Minibinder design against a Burkholderiaceae type VI secretion protein

A tryptophan, with a glutamate next to it, lies on a strand at the centre of this site. The target is a type VI secretion protein from Burkholderiaceae, possibly just one domain of it, and the binder is a 65-residue minibinder. All structures and binding effects here are computed predictions, with no laboratory test behind them.

Target sequence: MTDFARKLATWCLTACIAASLGGCAMPSVLSFKGDKVKWDAMAFSASDDVNNNSPVAVDVVFVTDEAMLARIAELPASKWFAGRADLVSTFPKSIGYRSWEFVPGQHLDVPGDTFDRPRVAAAFVFANYAGPGAHRVRIEQFSGRLAVQLDDNTLSVSAVK

Starting binder: QRKGRWVEVVFTEFDRDGERWTLRVHARYDPDADRYDLHAYATLADKPGPQVLLTAAQAAEILFN

In silico complex, binder last:
């Protein structure tokens, strides 16, 4: 009884493991919405008149799931900067960021490995301008070189050759 | 009276906790207050990425110690 039942259970467990491995490799699991961040570099440039001649904080934000994406995609920068510490503390696996602050006229080239090449549902740049506006740009490219331009009250992100 | 432009006034390296760092300080003259506004930060010297923002007192400690 025990030897037969053990052998039968072993065969059933083996079959379940094999089915699980096949299921884990299913195309639906591999089709999870995610892009690996493979930037070679990100260049930041602040104009001489940025943020009323004042330093401006800039966050590159990584969102790893769709629920968090829904929260961030319509969030203005002012609310992001006000709430970012609590948000990351509460949901450390769903959202992360890298932070800089630039003075007017400053330029910085950031190497791509600074971002640790995460797999993300989305990425954003927020700039903490004092003036009105959402000051949020969604990044659509996850490879190559990117440029972040900080003008008087306007944030933009573009590809660089 | 308009505030002046931001000018880099410190660019130097220092050692802290087994790592080589770069200290950078920018200053802007405020004529209404008759003082300088400061923006100070450190980054790793070999890997200039995320900043560690510093107070004026922290920057002074690095420069003069």
């Amino acid at each position: 009884m025990t030897d037969f039942a053990r052998k039968l259970a072993t065969w059933c467990l083996t079959a379940c493991i094999a089915a699980s491995l096949g299921g884990c490799a299913m195309p639906s699991v591999l089709s999870f919405k995610g892009d690996k961040v493979k930037w070679d570099a990100m260049a930041f440039s602040a104009s001489d008149d940025v943020n009323n001649n004042s330093p401006v904080a800039v966050d590159v934000v990584f969102v790893t799931d769709e629920a968090m994406l829904a929260r961030i995609a319509e969030l203005p920068a002012s609310k992001w900067f006000a709430g970012r510490a609590d948000l990351v503390s509460t949901f450390p696996k769903s959202i992360g960021y890298r932070s800089w602050e630039f003075v007017p006229g400053q330029h910085l080239d950031v190497p791509g490995d600074t971002f640790d090449r995460p797999r993300v549902a989305a990425a954003f740049v927020f700039a903490n301008y004092a003036g009105p506006g959402a000051h949020r740009v969604r990044i659509e490219q996850f490879s190559g070189r990117l440029a972040v331009q900080l003008d008087d009250n306007t944030l933009s992100v573009s590809a660089v050759k | 009276q308009r505030k002046g432009r931001w000018v880099e006034v410190v660019f130097t390296e220092f050692d802290r906790d087994g790592e080589r760092w770069t200290l950078r300080v920018h200053a802007r003259y405020d004529p209404d207050a008759d003082r300088y506004d400061l923006h100070a930060y450190a980054t790793l010297a070999d890997k200039p990425g995320p900043q560690v923002l510093l107070t004026a007192a922290q920057a002074a400690e690095i420069l003069f110690n």

At the start, binder W6 rests against target N53, P55, V103 and P104, and binder G4, W6 and R28 hydrogen-bond to target N53. Binder H26 and H39 cover target V103, H39 also bonds to E101, and Y41 bonds to Q106. Binder residues 49 to 53 run alongside target W100 and E101. Each mutant is made from the template, the best design so far, and compared with it.

The predicted binding call for H26F, K47E, P50A and L53N is a large loss. Binder F26 still meets target V103, but the loop residues E47 and A50 lose touch with target D113 and T114. The asparagine at binder position 53 only grazes target E101, where leucine lay against it. The pose shifts and binder P48 reaches target P111. Thinner packing may be to blame, though no edit can be singled out.

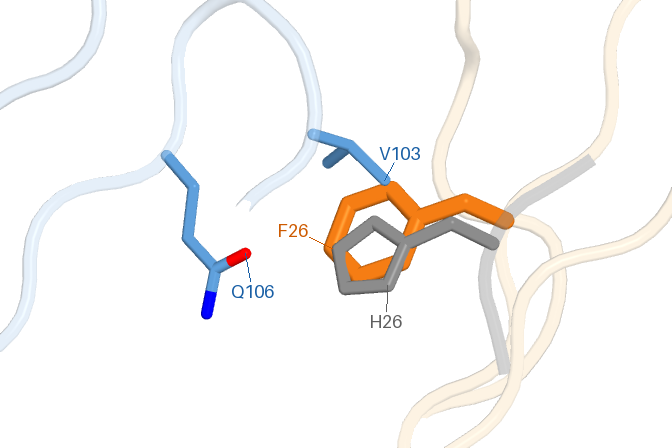
Binder H26F beside target V103 and Q106, with the old side chain gray, the new one orange and target residues blue. In every panel, a dashed line is a polar contact in that particular model; a bond that most other predictions lack is treated as absent in the text.

Consider R16A with L53V. Relative to the template, predicted affinity is lowered. Binder position 16, on the first strand, has no lasting target contact either way. Valine on the fourth strand keeps leucine's contact with target E101, and binder P50 gains one with R98. These contacts do not explain the drop.

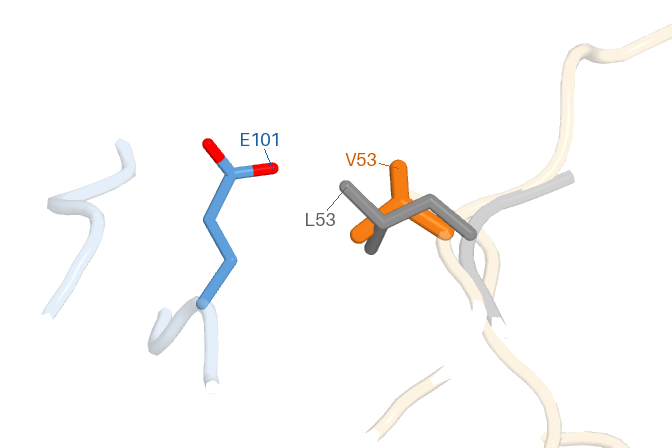
Binder L53V beside target E101.

K3R, Y41H, P48F and Q51K on the binder: predicted binding is far down. The mutant has no reliable placement, so only the old contacts can be read. Binder K3 and P48, both in loops, touch the target lightly. Y41 bonds to target Q106, while Q51 lies against W100 and bonds to the E101 backbone. A charge beside the tryptophan may be costly, but the edits cannot be separated.

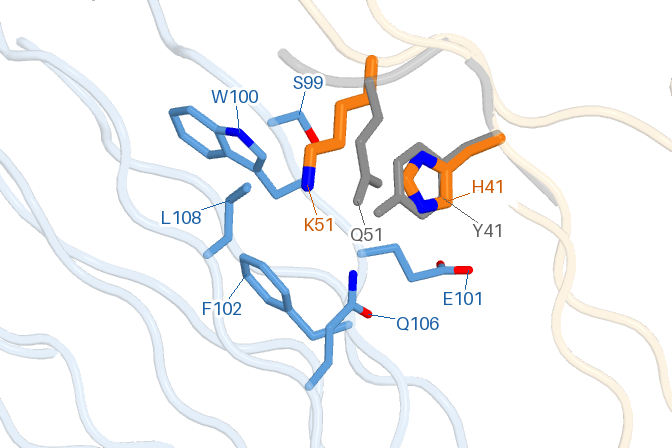
Binder Q51K and Y41H laid onto the template's pose, near target W100, E101 and Q106.

For W6Y with Q51R, the predicted call is a large loss. Again no dependable complex forms in the model. Tyrosine is smaller than binder W6 and may not both fill the patch around target P55, V103 and P104 and bond to the N53 backbone. Arginine also puts a charge at binder position 51, so either edit could be responsible.

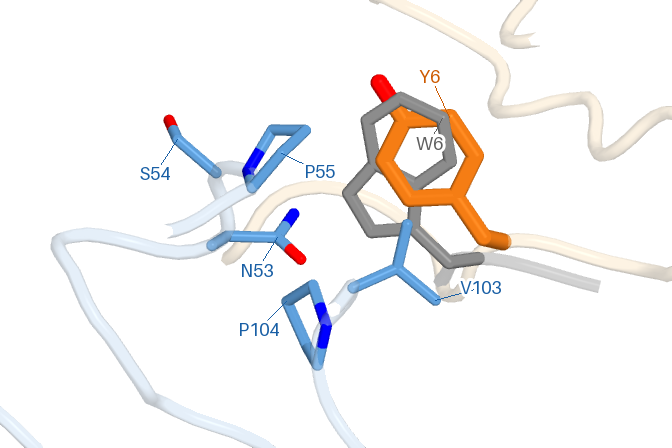
Binder W6Y laid onto the template's pose, near target N53, P55, V103 and P104.

Take G49L with P50N. Predicted affinity is about the same as the template's. Binder L49 keeps glycine's hydrogen bond to target W100, which uses the binder's backbone and so can survive a new side chain. Binder N50 trades proline's contact with target T114 for contact with R98 and a bond to the S99 backbone, while P48 settles against V110 and P111. The loop rearranges its contacts for no net benefit, and the edits are not kept.

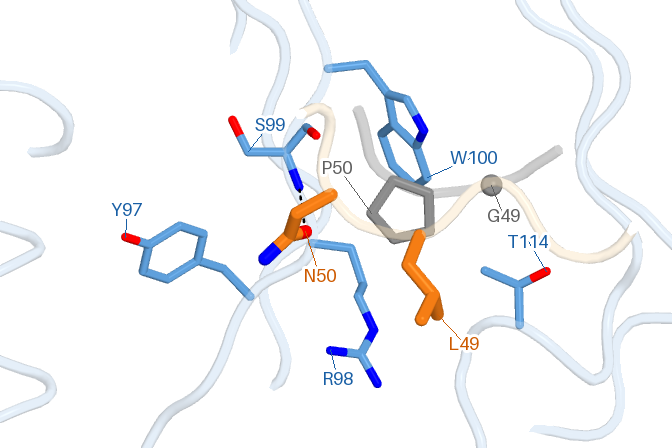
Binder G49L and P50N beside target R98, S99, W100 and T114.

P50I and A57D on the binder: predicted binding is up. Binder I50 leaves target T114 and only brushes R98, and D57, in the helix, stays clear of the target. Binder P48 now rests on target P111. Removing a proline may let the loop settle better, but that P48 contact also appears in mutants that do not improve, so it is an incomplete explanation. This mutant becomes the template.

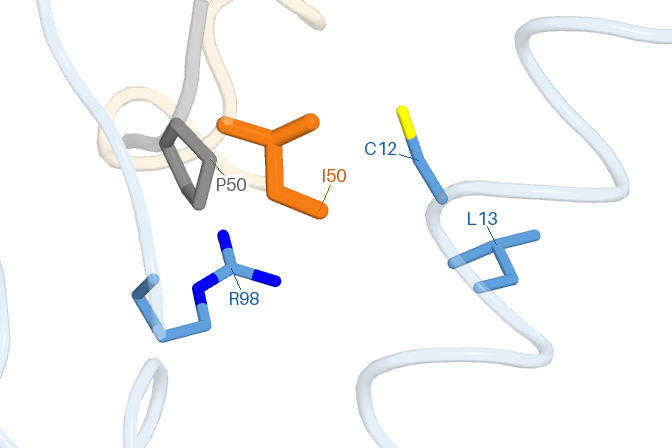
Binder P50I near target R98, with the old binder laid onto the new pose.

The predicted call for D17E with Q58I is a loss. Neither the binder's loop position 17 nor its helix position 58 holds a contact with the target, before or after. The pose shifts, and binder Y41 gains packing against target Q106. The cause is not evident from the contacts.

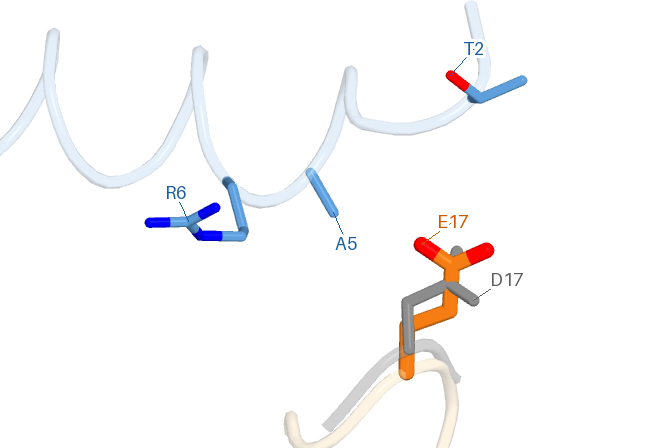
Binder D17E, with target T2, A5 and R6 drawn.

Consider Y41Q with Q58E. Predicted affinity is raised. On the binder's third strand, glutamine keeps tyrosine's hydrogen bond to target Q106, and E58 remains off the interface. The pose shifts, and binder W6 loses its contact with target V103. A slimmer, flexible amide may suit this polar spot better than a ring, though the helix edit could also contribute. Both edits are carried forward.

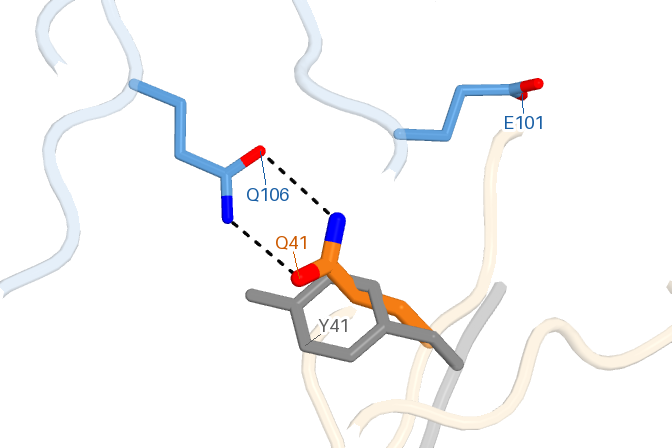
Binder Y41Q beside target E101 and Q106.

E8L, D32A, Q51M and L53V on the binder: predicted binding is up. Binder positions 8 and 32 stay away from the target. M51 gives up glutamine's bond to the target E101 backbone but lies against both W100 and E101, and binder Q41 now bonds to that backbone instead. V53 keeps its contact with E101. Methionine's flexible, nonpolar chain plausibly suits the tryptophan ring, although the credit belongs to the set. All four edits enter the template.

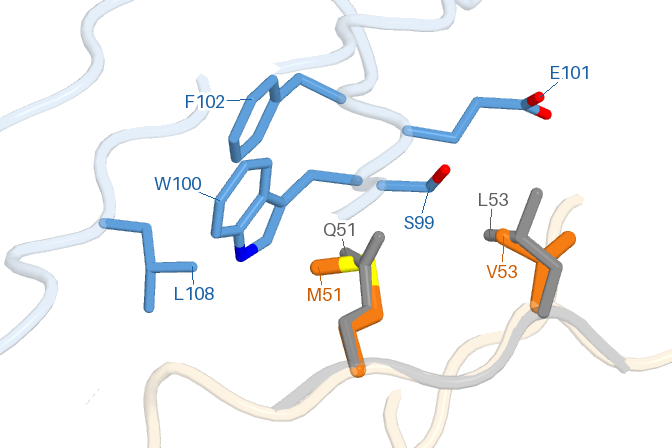
Binder Q51M and L53V beside target W100 and E101, with the old binder laid onto the new pose.

The predicted call for R16T, W21V, H26V and P48F is a large loss. The model cannot place this mutant with any certainty. In the template, binder H26 covers target V103 and P48 rests on P111, so both contacts are at risk. Binder R16 and W21 have no regular target contact, but changing these strand residues could disturb the binder's own sheet.

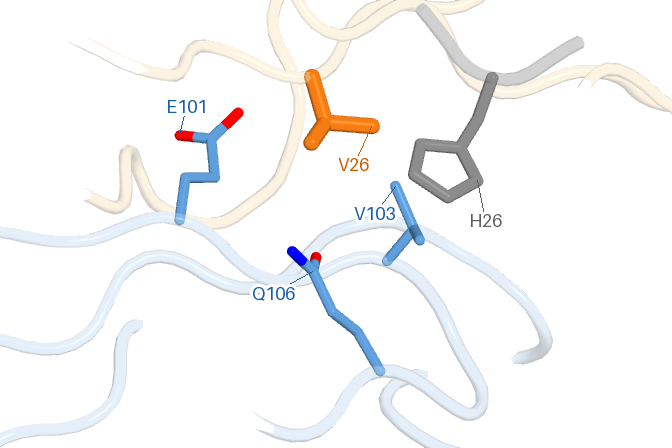
Binder H26V laid onto the template's pose, near target E101, V103 and Q106.

Take V53L with E61D. Predicted affinity is essentially unchanged. Leucine at binder position 53 lies against target E101 just as valine does, and helix position 61 is out of contact. The two aliphatic residues look interchangeable here, which suggests the earlier drop with R16A and L53V owes more to R16A, although the template has since changed. Valine stays.

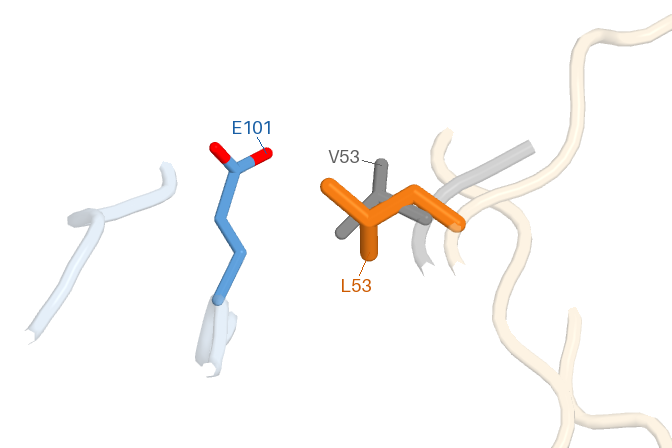
Binder V53L beside target E101.

H26Y and G49K on the binder: predicted binding is down. Binder Y26 touches target Q106 as well as V103. K49 leans on target T114 but loses the backbone bond to W100, and binder H39 loses its bond to E101. Binder R5 and K47 form salt bridges with target D48 and D113, and K47 meets P111. These outlying gains apparently do not make up for the hydrogen bonds lost at the centre.

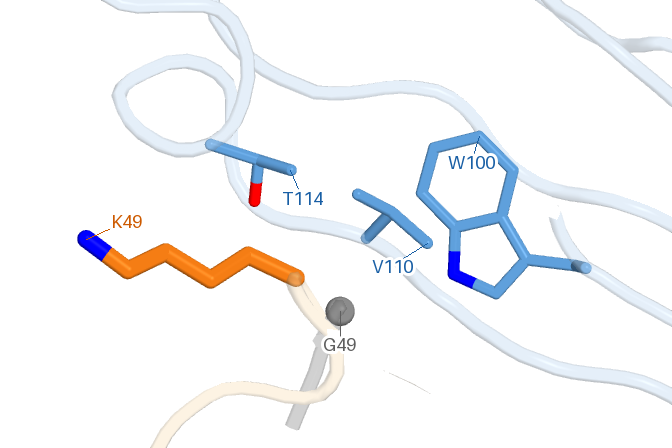
Binder G49K beside target W100, V110 and T114.

For F14W with R28N, the predicted call is a loss. Binder position 14 is off the interface in both forms. From the second strand, binder R28 reaches the backbone of target N53, whereas the shorter asparagine only skims that residue. Binder W6 gains a bond to N53, but the lost reach is a likely cost.

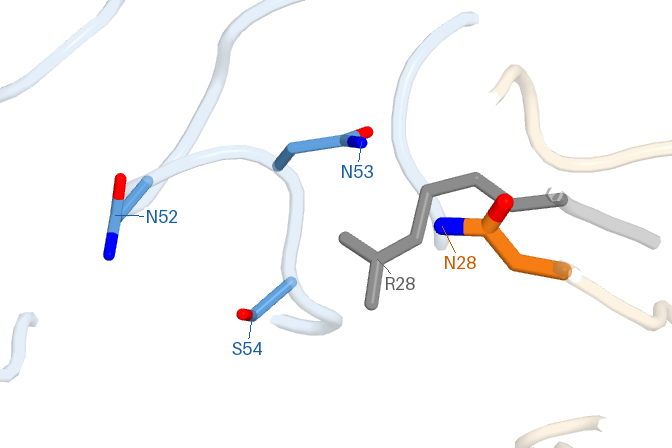
Binder R28N beside target N52, N53 and S54.

Consider K3R, V52H, L54R and E61M. Predicted affinity is sharply lowered. Binder R3 adds a bond to the target N52 backbone, and W6 adds one to N53, while H52 and M61 stay out of contact. Binder R54, replacing a loop leucine that stood clear of the target, forms a salt bridge with E101 but comes close to the positive charge of target R84. The pose shifts. That repulsion may outweigh the new bonds, or the edits may unsettle the binder itself.

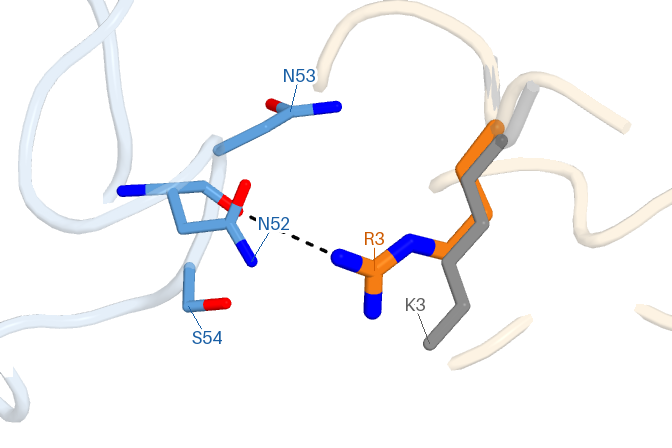
Binder K3R beside target N52, N53 and S54.

R24V and E61R on the binder: predicted binding is flat. Valine on the second strand drops arginine's faint contact with target Q106, and the charge reversal at binder position 61 happens away from the target. Neither position appears to contribute much, and the template stands.

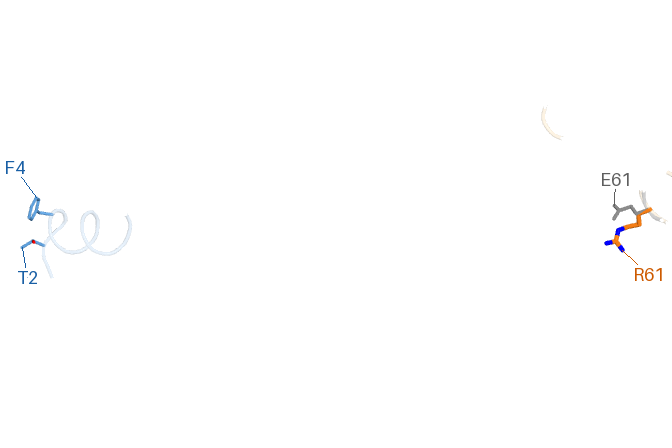
Binder E61R, with target T2 and F4 drawn.

The predicted call for G49R, M51D, L54V and E58L is a large loss. No trustworthy pose emerges. Binder positions 54 and 58 are off the interface in the template, but G49 and M51 both engage target W100. Aspartate at 51 would put a short, charged group against that ring and near the like charge of E101, a plausible problem that this mutant does not isolate.

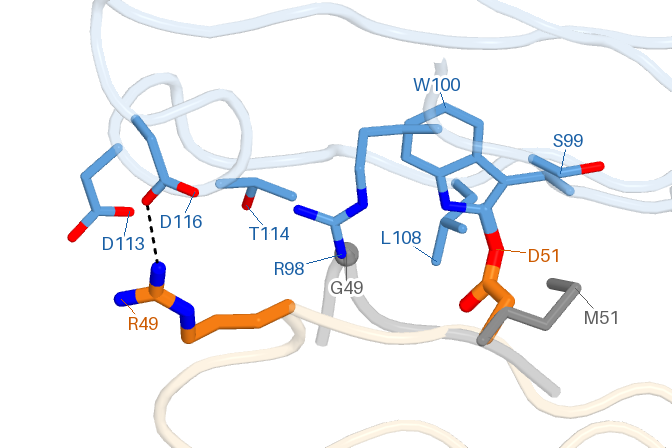
Binder M51D and G49R laid onto the template's pose, near target R98, W100 and T114.

The best design is the template carrying E8L, D32A, Y41Q, P50I, Q51M, L53V, A57D and Q58E. It is predicted to bind far better than the starting binder, and its interface is modelled with confidence.

Final binder: QRKGRWVLVVFTEFDRDGERWTLRVHARYDPAADRYDLHAQATLADKPGIMVVLTADEAAEILFN

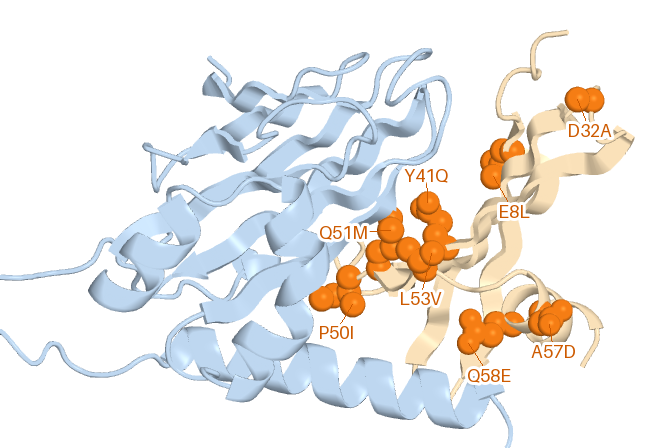
The final complex, with the target pale blue, the binder pale orange and side chains that differ from the start as orange spheres.

The predictions favor a binder that combines uncharged packing on target W100 and E101 with hydrogen bonds along that strand. That means methionine at binder 51, valine or leucine at 53, a backbone bond from 49 to W100, histidine at 39 for E101, and glutamine at 41 to link the E101 backbone with Q106. On the neighbouring target loops, they favor keeping binder W6 against P55, V103 and P104, H26 on V103, and G4 and the long side chain of R28 bonded to N53. Binder P48 on target P111 completes the interface.

The predictions disfavor a charge of either sign at binder 51, a positive residue at 49 or near target R84, phenylalanine at 48, and replacement of W6, H26 or R28. Each warning comes from mutants with several edits, so all are inferences. Extra salt bridges do not reliably improve predicted binding, and edits away from the interface can still change it.